Scientist: The target is a Mutator family transposase from Micromonosporaceae.

Target sequence: MDYQVSVTCEQLAELFMRVKGLADAHHGHPTGDHLKAIASEIYELVPSEWWASQPEPIDNRIRG

Starting minibinder: SLRARLRASRLRKIALLKRIATKFTGVLGQLKRTLAEAERDARNTSSKKPRATDESFARELRGAIAMVEAIIRKIWASVGEAKAAL

Structure prediction before any mutation:
């Protein structure tokens, strides 16, 4: 019924971290570039205040 | 009216979730292709010096693939529930 039960900011953030890590592992490869773009989209779907409330230091979340 | 605005807001959220699911489906394809390449490289070096980082990378890829598949399923389930509630 409610959207909050099926996909949470925590789940999106965990996916962002994993995709970002894989993108970094593919540095300089077209697949790495695609993964970086997807990671940015995931990051932007999560409200900035949620990121700011997190204990993990994510510098500027994703550059504007 | 208030009802019309709430319905429109819900429809916009549903459309956003669909776009996200579609983008993750594309990411899934890229991850699976990358995994196939890593597994092929591991087999091709079976009689040569193995690359432990290549196997660890493949393992991480399998984890990411499973996670993306689960999230895609959850997003589509949420879309279906939201549409039924409209």
């Amino acid at each position: 019924m409610d959207y909050q039960v099926s996909v949470t900011c925590e789940q999106l953030a965990e996916l962002f971290m994993r995709v970002k890590g894989l993108a970094d592992a593919h540095h300089g490869h077209p697949t790495g570039d695609h993964l970086k773009a997807i990671a940015s989209e995931i990051y932007e779907l999560v409200p900035s205040e949620w990121w700011a409330s997190q204990p993990e230091p994510i510098d500027n979340r994703i550059r504007g | 009216s208030l009802r019309a605005r709430l319905r429109a807001s819900r429809l916009r959220k549903i459309a956003l979730l669909k776009r996200i699911a579609t983008k993750f489906t594309g990411v899934l394809g890229q991850l699976k292709r990358t995994l196939a390449e890593a597994e092929r490289d591991a087999r091709n070096t079976s009689s040569k010096k193995p690359r432990a980082t290549d196997e660890s990378f493949a393992r991480e890829l399998r984890g990411a693939i499973a996670m993306v598949e689960a999230i895609i399923r959850k997003i589509w389930a949420s879309v279906g529930e939201a549409k039924a509630a409209l």

Colleague: All structures and outcomes here are computational predictions, assessed where the two proteins meet, and none is a measurement.

Scientist: What does Lys13Ser, in the binder's first helix, do?

Colleague: It ranks lower than the starting sequence. Lys13 rests against the target's Tyr3, and serine may be too short to replace that contact. The variant has no reliable predicted pose, though, so the explanation is tentative.

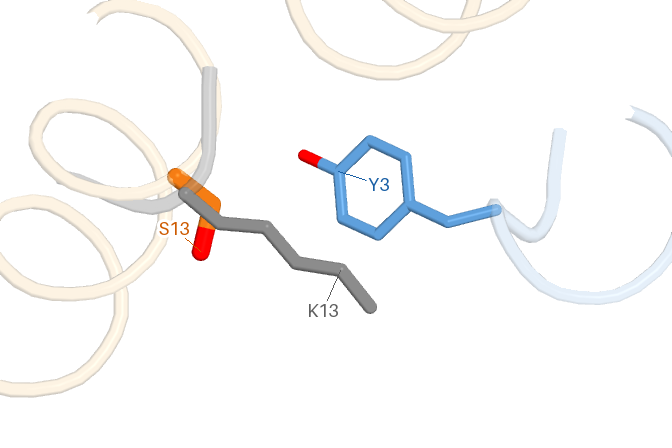
Lys13Ser is laid onto the parent's pose, with the old side chain in gray, the new one in orange and target Tyr3 in blue. The close-ups each come from a single predicted structure, whose polar contacts are dashed; the text counts only contacts that most of the models share.

Scientist: And Lys13Arg, which keeps a long, positively charged side chain?

Colleague: Predicted affinity is about the same, so the starting design remains the parent sequence. Arginine makes no consistent contact with the target, which suggests that losing Tyr3 cannot by itself explain the serine result.

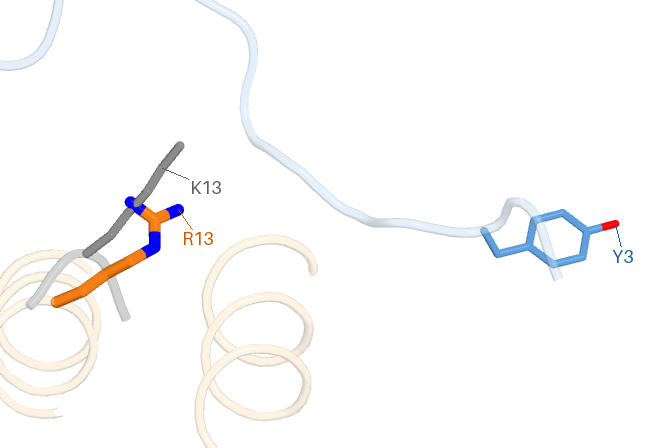
Lys13Arg is shown with target Tyr3.

Scientist: What about Arg10Ile, a turn earlier in that helix?

Colleague: It ranks level with the parent sequence and is not kept. Arginine and isoleucine both only graze the target's Tyr3. Elsewhere, binder Lys23 loses its packing and salt bridge with target Glu41, at no evident net cost.

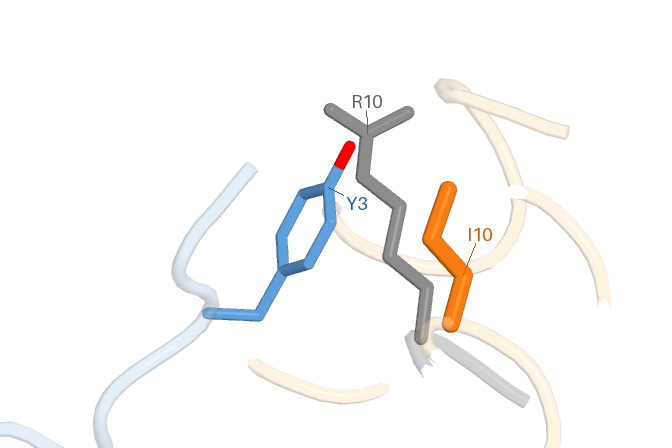
Arg10Ile is shown with target Tyr3, with the old binder laid onto the new pose.

Scientist: How does Gly63Lys fare in the second helix?

Colleague: There is no real change in rank, and glycine stays. Lysine generally suits a helix better, but neither residue holds a contact with the target. Binder Thr34 picks up target Leu35, while the salt bridge from binder Lys23 to target Glu41 is lost.

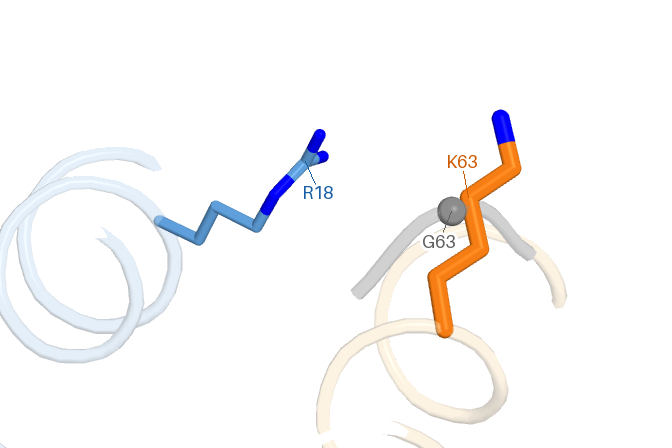
Gly63Lys is shown with target Arg18.

Scientist: What happens with Val27Leu in the first helix?

Colleague: Predicted affinity holds steady, so valine is retained. It lies against the target's Ile38, and the longer leucine reaches Glu41 as well. Binder Phe24 loses contact with target Leu15, however, which may offset the extra reach.

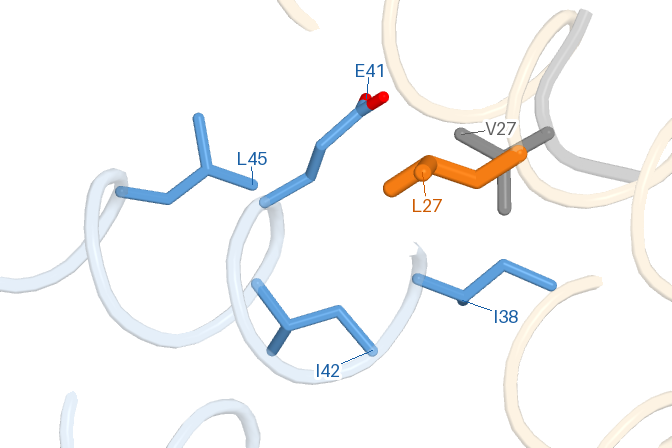
Val27Leu is shown with target Ile38, Glu41, Ile42 and Leu45, with the old binder laid onto the new pose.

Scientist: And Lys23Arg, one turn back?

Colleague: The variant ranks about the same and is set aside. Lysine lies along target Glu41 and pairs with its charge, whereas arginine leans on target Leu45. Binder Thr34 gains target Leu35, and binder Phe24 loses target Leu15. The salt bridge appears to be dispensable.

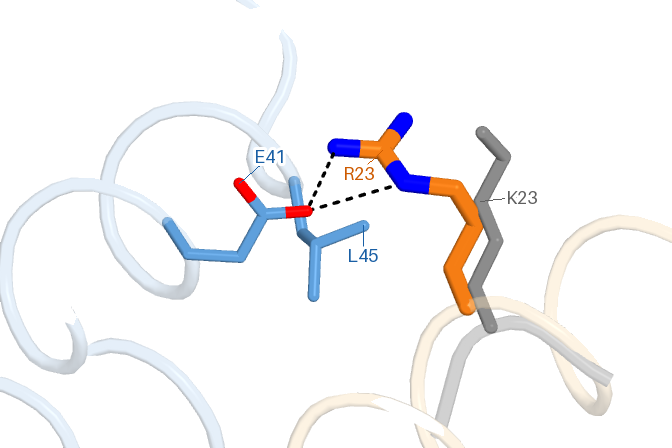
Lys23Arg is shown with target Glu41 and Leu45, with the old binder laid onto the new pose.

Scientist: What does Ala64Phe do in the second helix?

Colleague: Predicted affinity increases greatly, and this becomes the parent sequence. Alanine only brushes the target's Leu22, while phenylalanine settles against Leu15, Arg18, Val19 and Leu22. The ring probably fills vacant space along that helix, covering hydrophobic side chains and the nonpolar stem of the arginine.

The pose also shifts. Binder Lys13 now lies against target Asp2, forms a salt bridge with it and hydrogen bonds to target Gln4. Binder Lys23 lets go of target Glu41, and binder Met67 of target Glu14. Some of the gain may therefore come from the new seating.

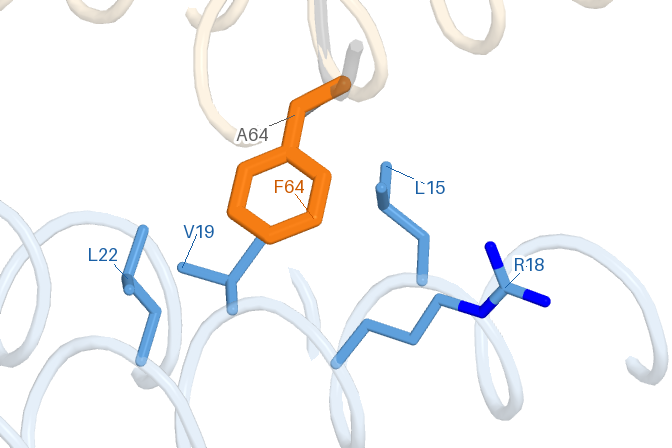
Ala64Phe is shown with target Leu15, Arg18, Val19 and Leu22, with the old binder laid onto the new pose.

Scientist: How does Glu37Pro, in the first helix, compare with that parent sequence?

Colleague: It ranks lower, so glutamate stays. Glu37 hydrogen bonds to the target's His34, and proline offers no lasting contact in its place. Proline also lacks the backbone amide hydrogen that a helix uses, so both the missing bond and local strain could contribute.

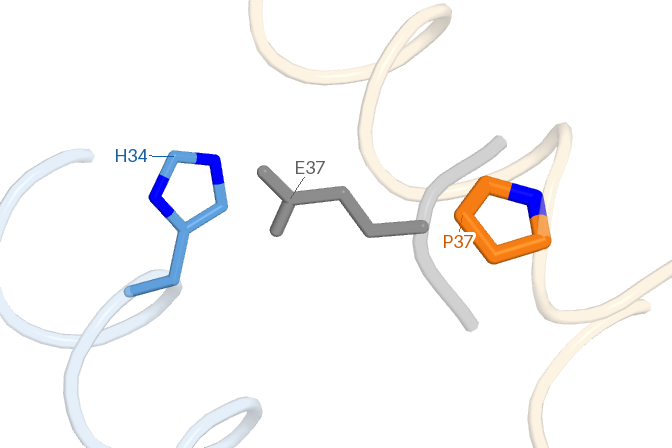
Glu37Pro is shown with target His34.

Scientist: What about Phe57Met in the second helix?

Colleague: This variant ranks higher, and Met57 is carried forward with Phe64. Both the old and new side chains nestle among the target's Leu22, His26, Thr31 and Leu35. Binder Leu17 gains target Val5, while binder Leu61 loses target Leu35. Those contacts don't clearly explain the gain, though flexible methionine may fit the site more comfortably than a rigid ring.

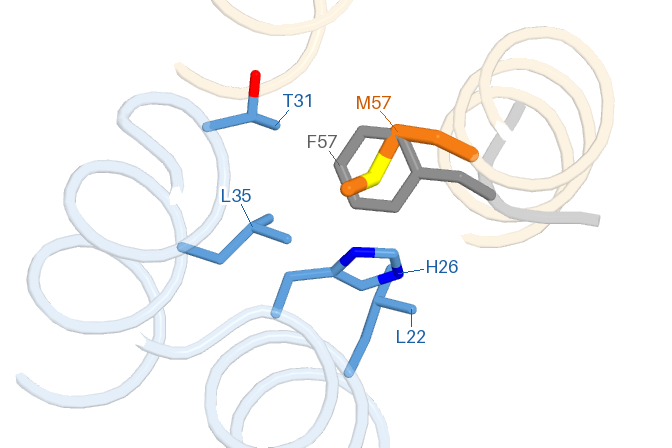
Phe57Met is shown with target Leu22, His26, Thr31 and Leu35.

Scientist: Phe24Tyr adds a hydroxyl to a ring in the first helix. What follows?

Colleague: Predicted affinity decreases sharply, and the mutation is dropped. Phenylalanine sits in a hydrophobic cluster of target Leu12, Leu15, Ile42 and Leu45. Tyrosine keeps only Leu12 of these and meets Thr8 instead. Binder Lys13 also stops resting on target Gln4, and binder Leu16 and Leu17 come away from target Val5. The site probably cannot accommodate the polar hydroxyl, so the ring moves and disturbs packing along the helix.

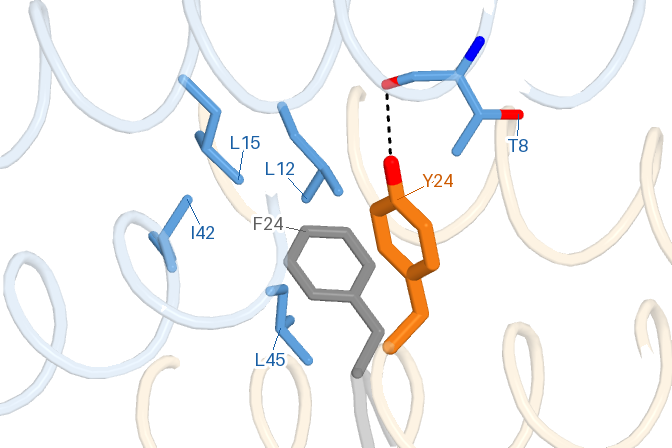
Phe24Tyr is shown with target Thr8, Leu12, Leu15, Ile42 and Leu45.

Scientist: Back in the second helix, what does Met57Ala do?

Colleague: It ranks far lower, so methionine remains. Where methionine reaches target Leu22, His26, Thr31 and Leu35, alanine just skims Leu22 and His26. Binder Leu17 loses target Val5 too. Taken with the phenylalanine comparison, this suggests that the site needs nonpolar bulk and is sensitive to its shape.

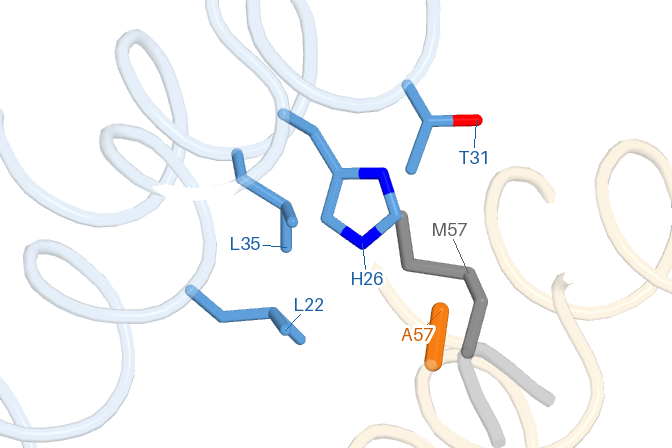
Met57Ala is shown with target Leu22, His26, Thr31 and Leu35.

Scientist: And Leu31Asp in the first helix?

Colleague: There is a large decrease in predicted affinity, and leucine is kept. Leu31 presses against the target's Ile38. Aspartate would bring a charge to that nonpolar surface, where shedding water is likely to be costly. The variant cannot be placed with confidence, so its own contacts are unknown.

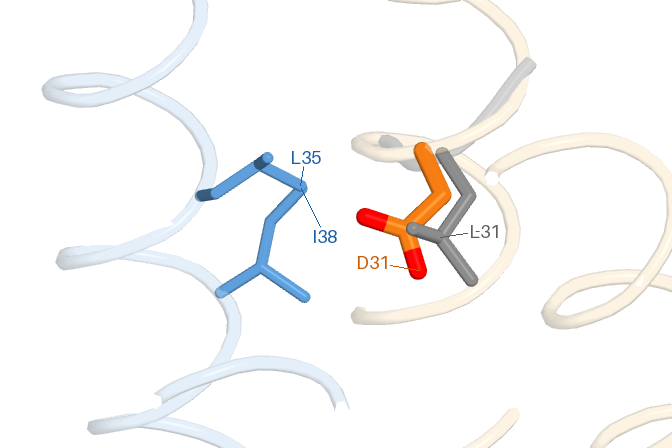
Leu31Asp is laid onto the parent's pose, with target Leu35 and Ile38.

Scientist: How does Val68Ala fare in the second helix?

Colleague: Predicted affinity increases, and Ala68 joins the parent sequence. Valine and alanine both make only glancing contact with target Leu15, so the local contacts don't account for it. Binder Ser78 gains target Gln4, and binder Ile20 loses target Thr8. Alanine favors a helix more than beta-branched valine does, and it may let this one settle a little differently.

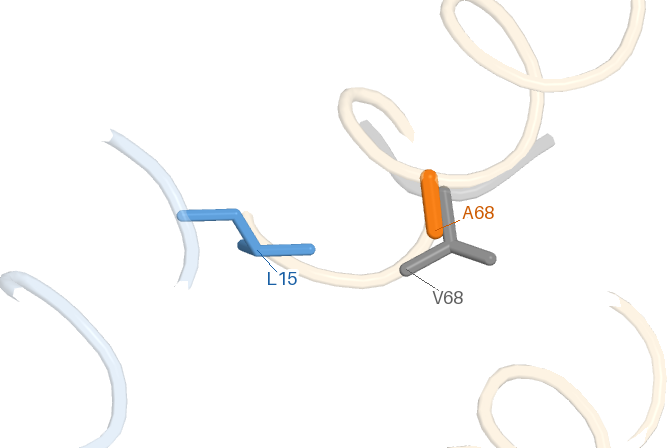
Val68Ala is shown with target Leu15.

Scientist: What about Met67His next door?

Colleague: It ranks alongside the parent sequence and is not adopted. Methionine lies across target Leu15 and Arg18, while histidine contacts Glu14 and Leu15 and hydrogen bonds to Arg18. A backbone hydrogen bond also appears between binder Ser78 and target Gln4. Such bonds replace ones made with water, which may be why they bring no net gain.

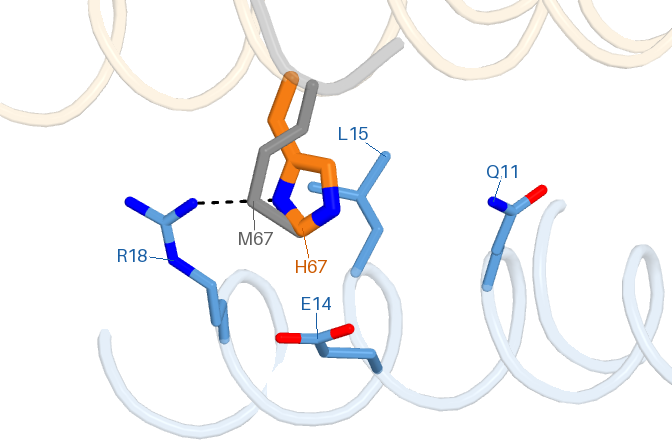
Met67His is shown with target Gln11, Glu14, Leu15 and Arg18.

Scientist: Farther along that helix, what does Lys74Asn do?

Colleague: The rank is essentially unchanged, and lysine stays. It lightly brushes the target's Val7 and Gln11, and asparagine brushes only Gln11. In this pose the position seems too peripheral for the lost length and charge to matter.

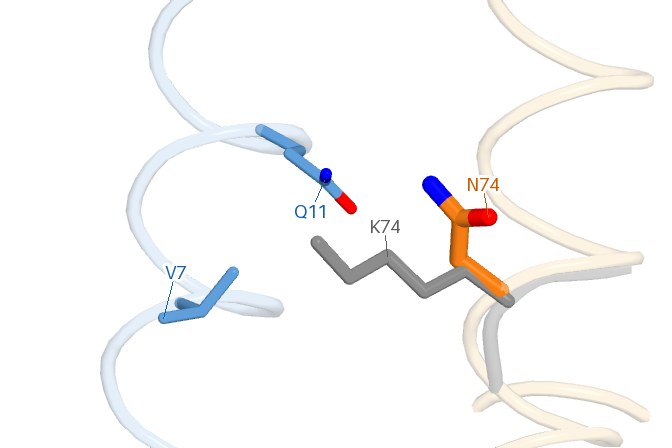
Lys74Asn is shown with target Val7 and Gln11.

Scientist: And Ser78Tyr, another turn along?

Colleague: Predicted affinity is much the same, so serine is retained. Serine meets target Gln4, and tyrosine extends to Val7 as well. The ring may simply lie on an exposed edge of the interface, where added contact is worth little.

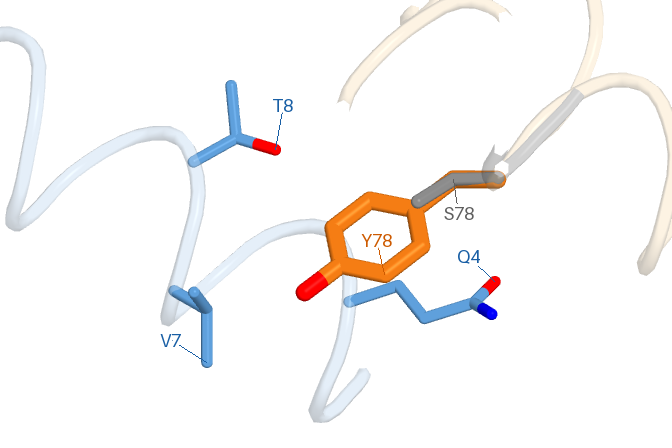
Ser78Tyr is shown with target Gln4, Val7 and Thr8.

Scientist: What happens with Glu60Met, also in the second helix?

Colleague: It ranks about even with the parent sequence, which is left as it is. Either side chain rests on target Leu22, and binder Met57 gains contact with target Leu35 in the variant. The nonpolar stem of glutamate may already supply what this position needs.

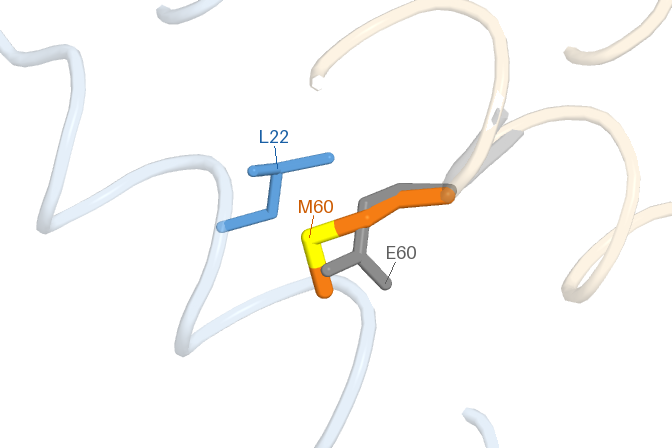
Glu60Met is shown with target Leu22.

Scientist: How does Lys13Ser in the first helix behave in the current parent sequence?

Colleague: Here predicted affinity hardly moves, and lysine stays. Lys13 contacts target Asp2 and Val5, with a salt bridge to Asp2 and a hydrogen bond to Gln4, whereas serine merely sits against Asp2. Binder Leu17 gains target Gln4, and binder Met57 loses target Leu22. The same mutation ranks lower in the starting sequence, so better anchoring elsewhere may have made this position less important.

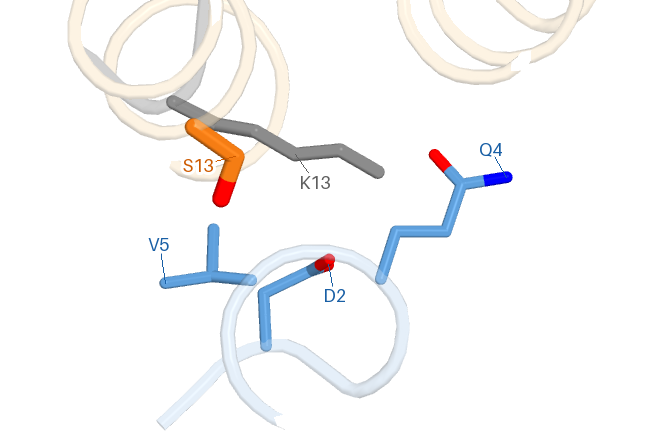
Lys13Ser is shown with target Asp2, Gln4 and Val5.

Scientist: What about Lys23His in the same helix?

Colleague: The ranking is similar, and the mutation is not carried forward. Both residues lean on the target's Leu45, while binder Met57 loses target Leu22 in the variant. As with arginine earlier, the position seems tolerant of substitution.

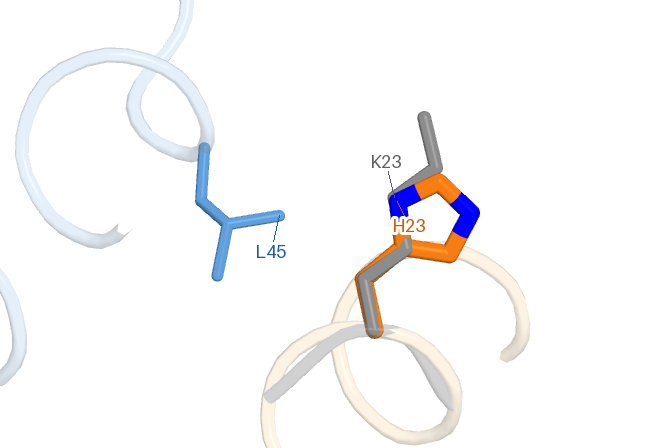
Lys23His is shown with target Leu45.

Scientist: Which design ranks highest overall?

Colleague: The one carrying Phe57Met/Ala64Phe/Val68Ala. It ranks far higher than the start, and its interface is predicted with confidence.

Its sequence: SLRARLRASRLRKIALLKRIATKFTGVLGQLKRTLAEAERDARNTSSKKPRATDESMARELRGFIAMAEAIIRKIWASVGEAKAAL

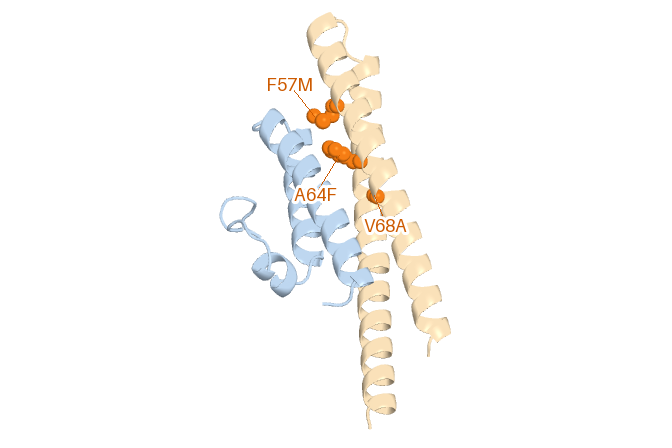
The whole final complex is shown with the target in pale blue, the binder in pale orange and the side chains that differ from the start as orange spheres.

Scientist: So what does this target want from a binder?

Colleague: The predictions favor well-fitted nonpolar side chains from both binder helices. On the second, position 64 suits a large ring, with phenylalanine covering target Leu15, Arg18, Val19 and Leu22. Position 57 needs bulk against target Leu22, His26 and Thr31, with methionine preferred to phenylalanine and far preferred to alanine. At position 68, small, helix-friendly alanine is favored over valine.

On the first helix, they favor Phe24 among target Leu12, Leu15, Ile42 and Leu45, Leu31 against target Ile38, and Glu37 hydrogen bonding to target His34. Binder positions 10, 23, 27, 60, 63, 67, 74 and 78 tolerate the substitutions tried without benefiting, and the importance of Lys13 depends on the rest of the design.

The predictions argue against a hydroxyl on the ring at 24, aspartate at 31, proline at 37 and a very small side chain at 57. Filling the target's hydrophobic surface is expected to do more for affinity than adding contacts around its edge.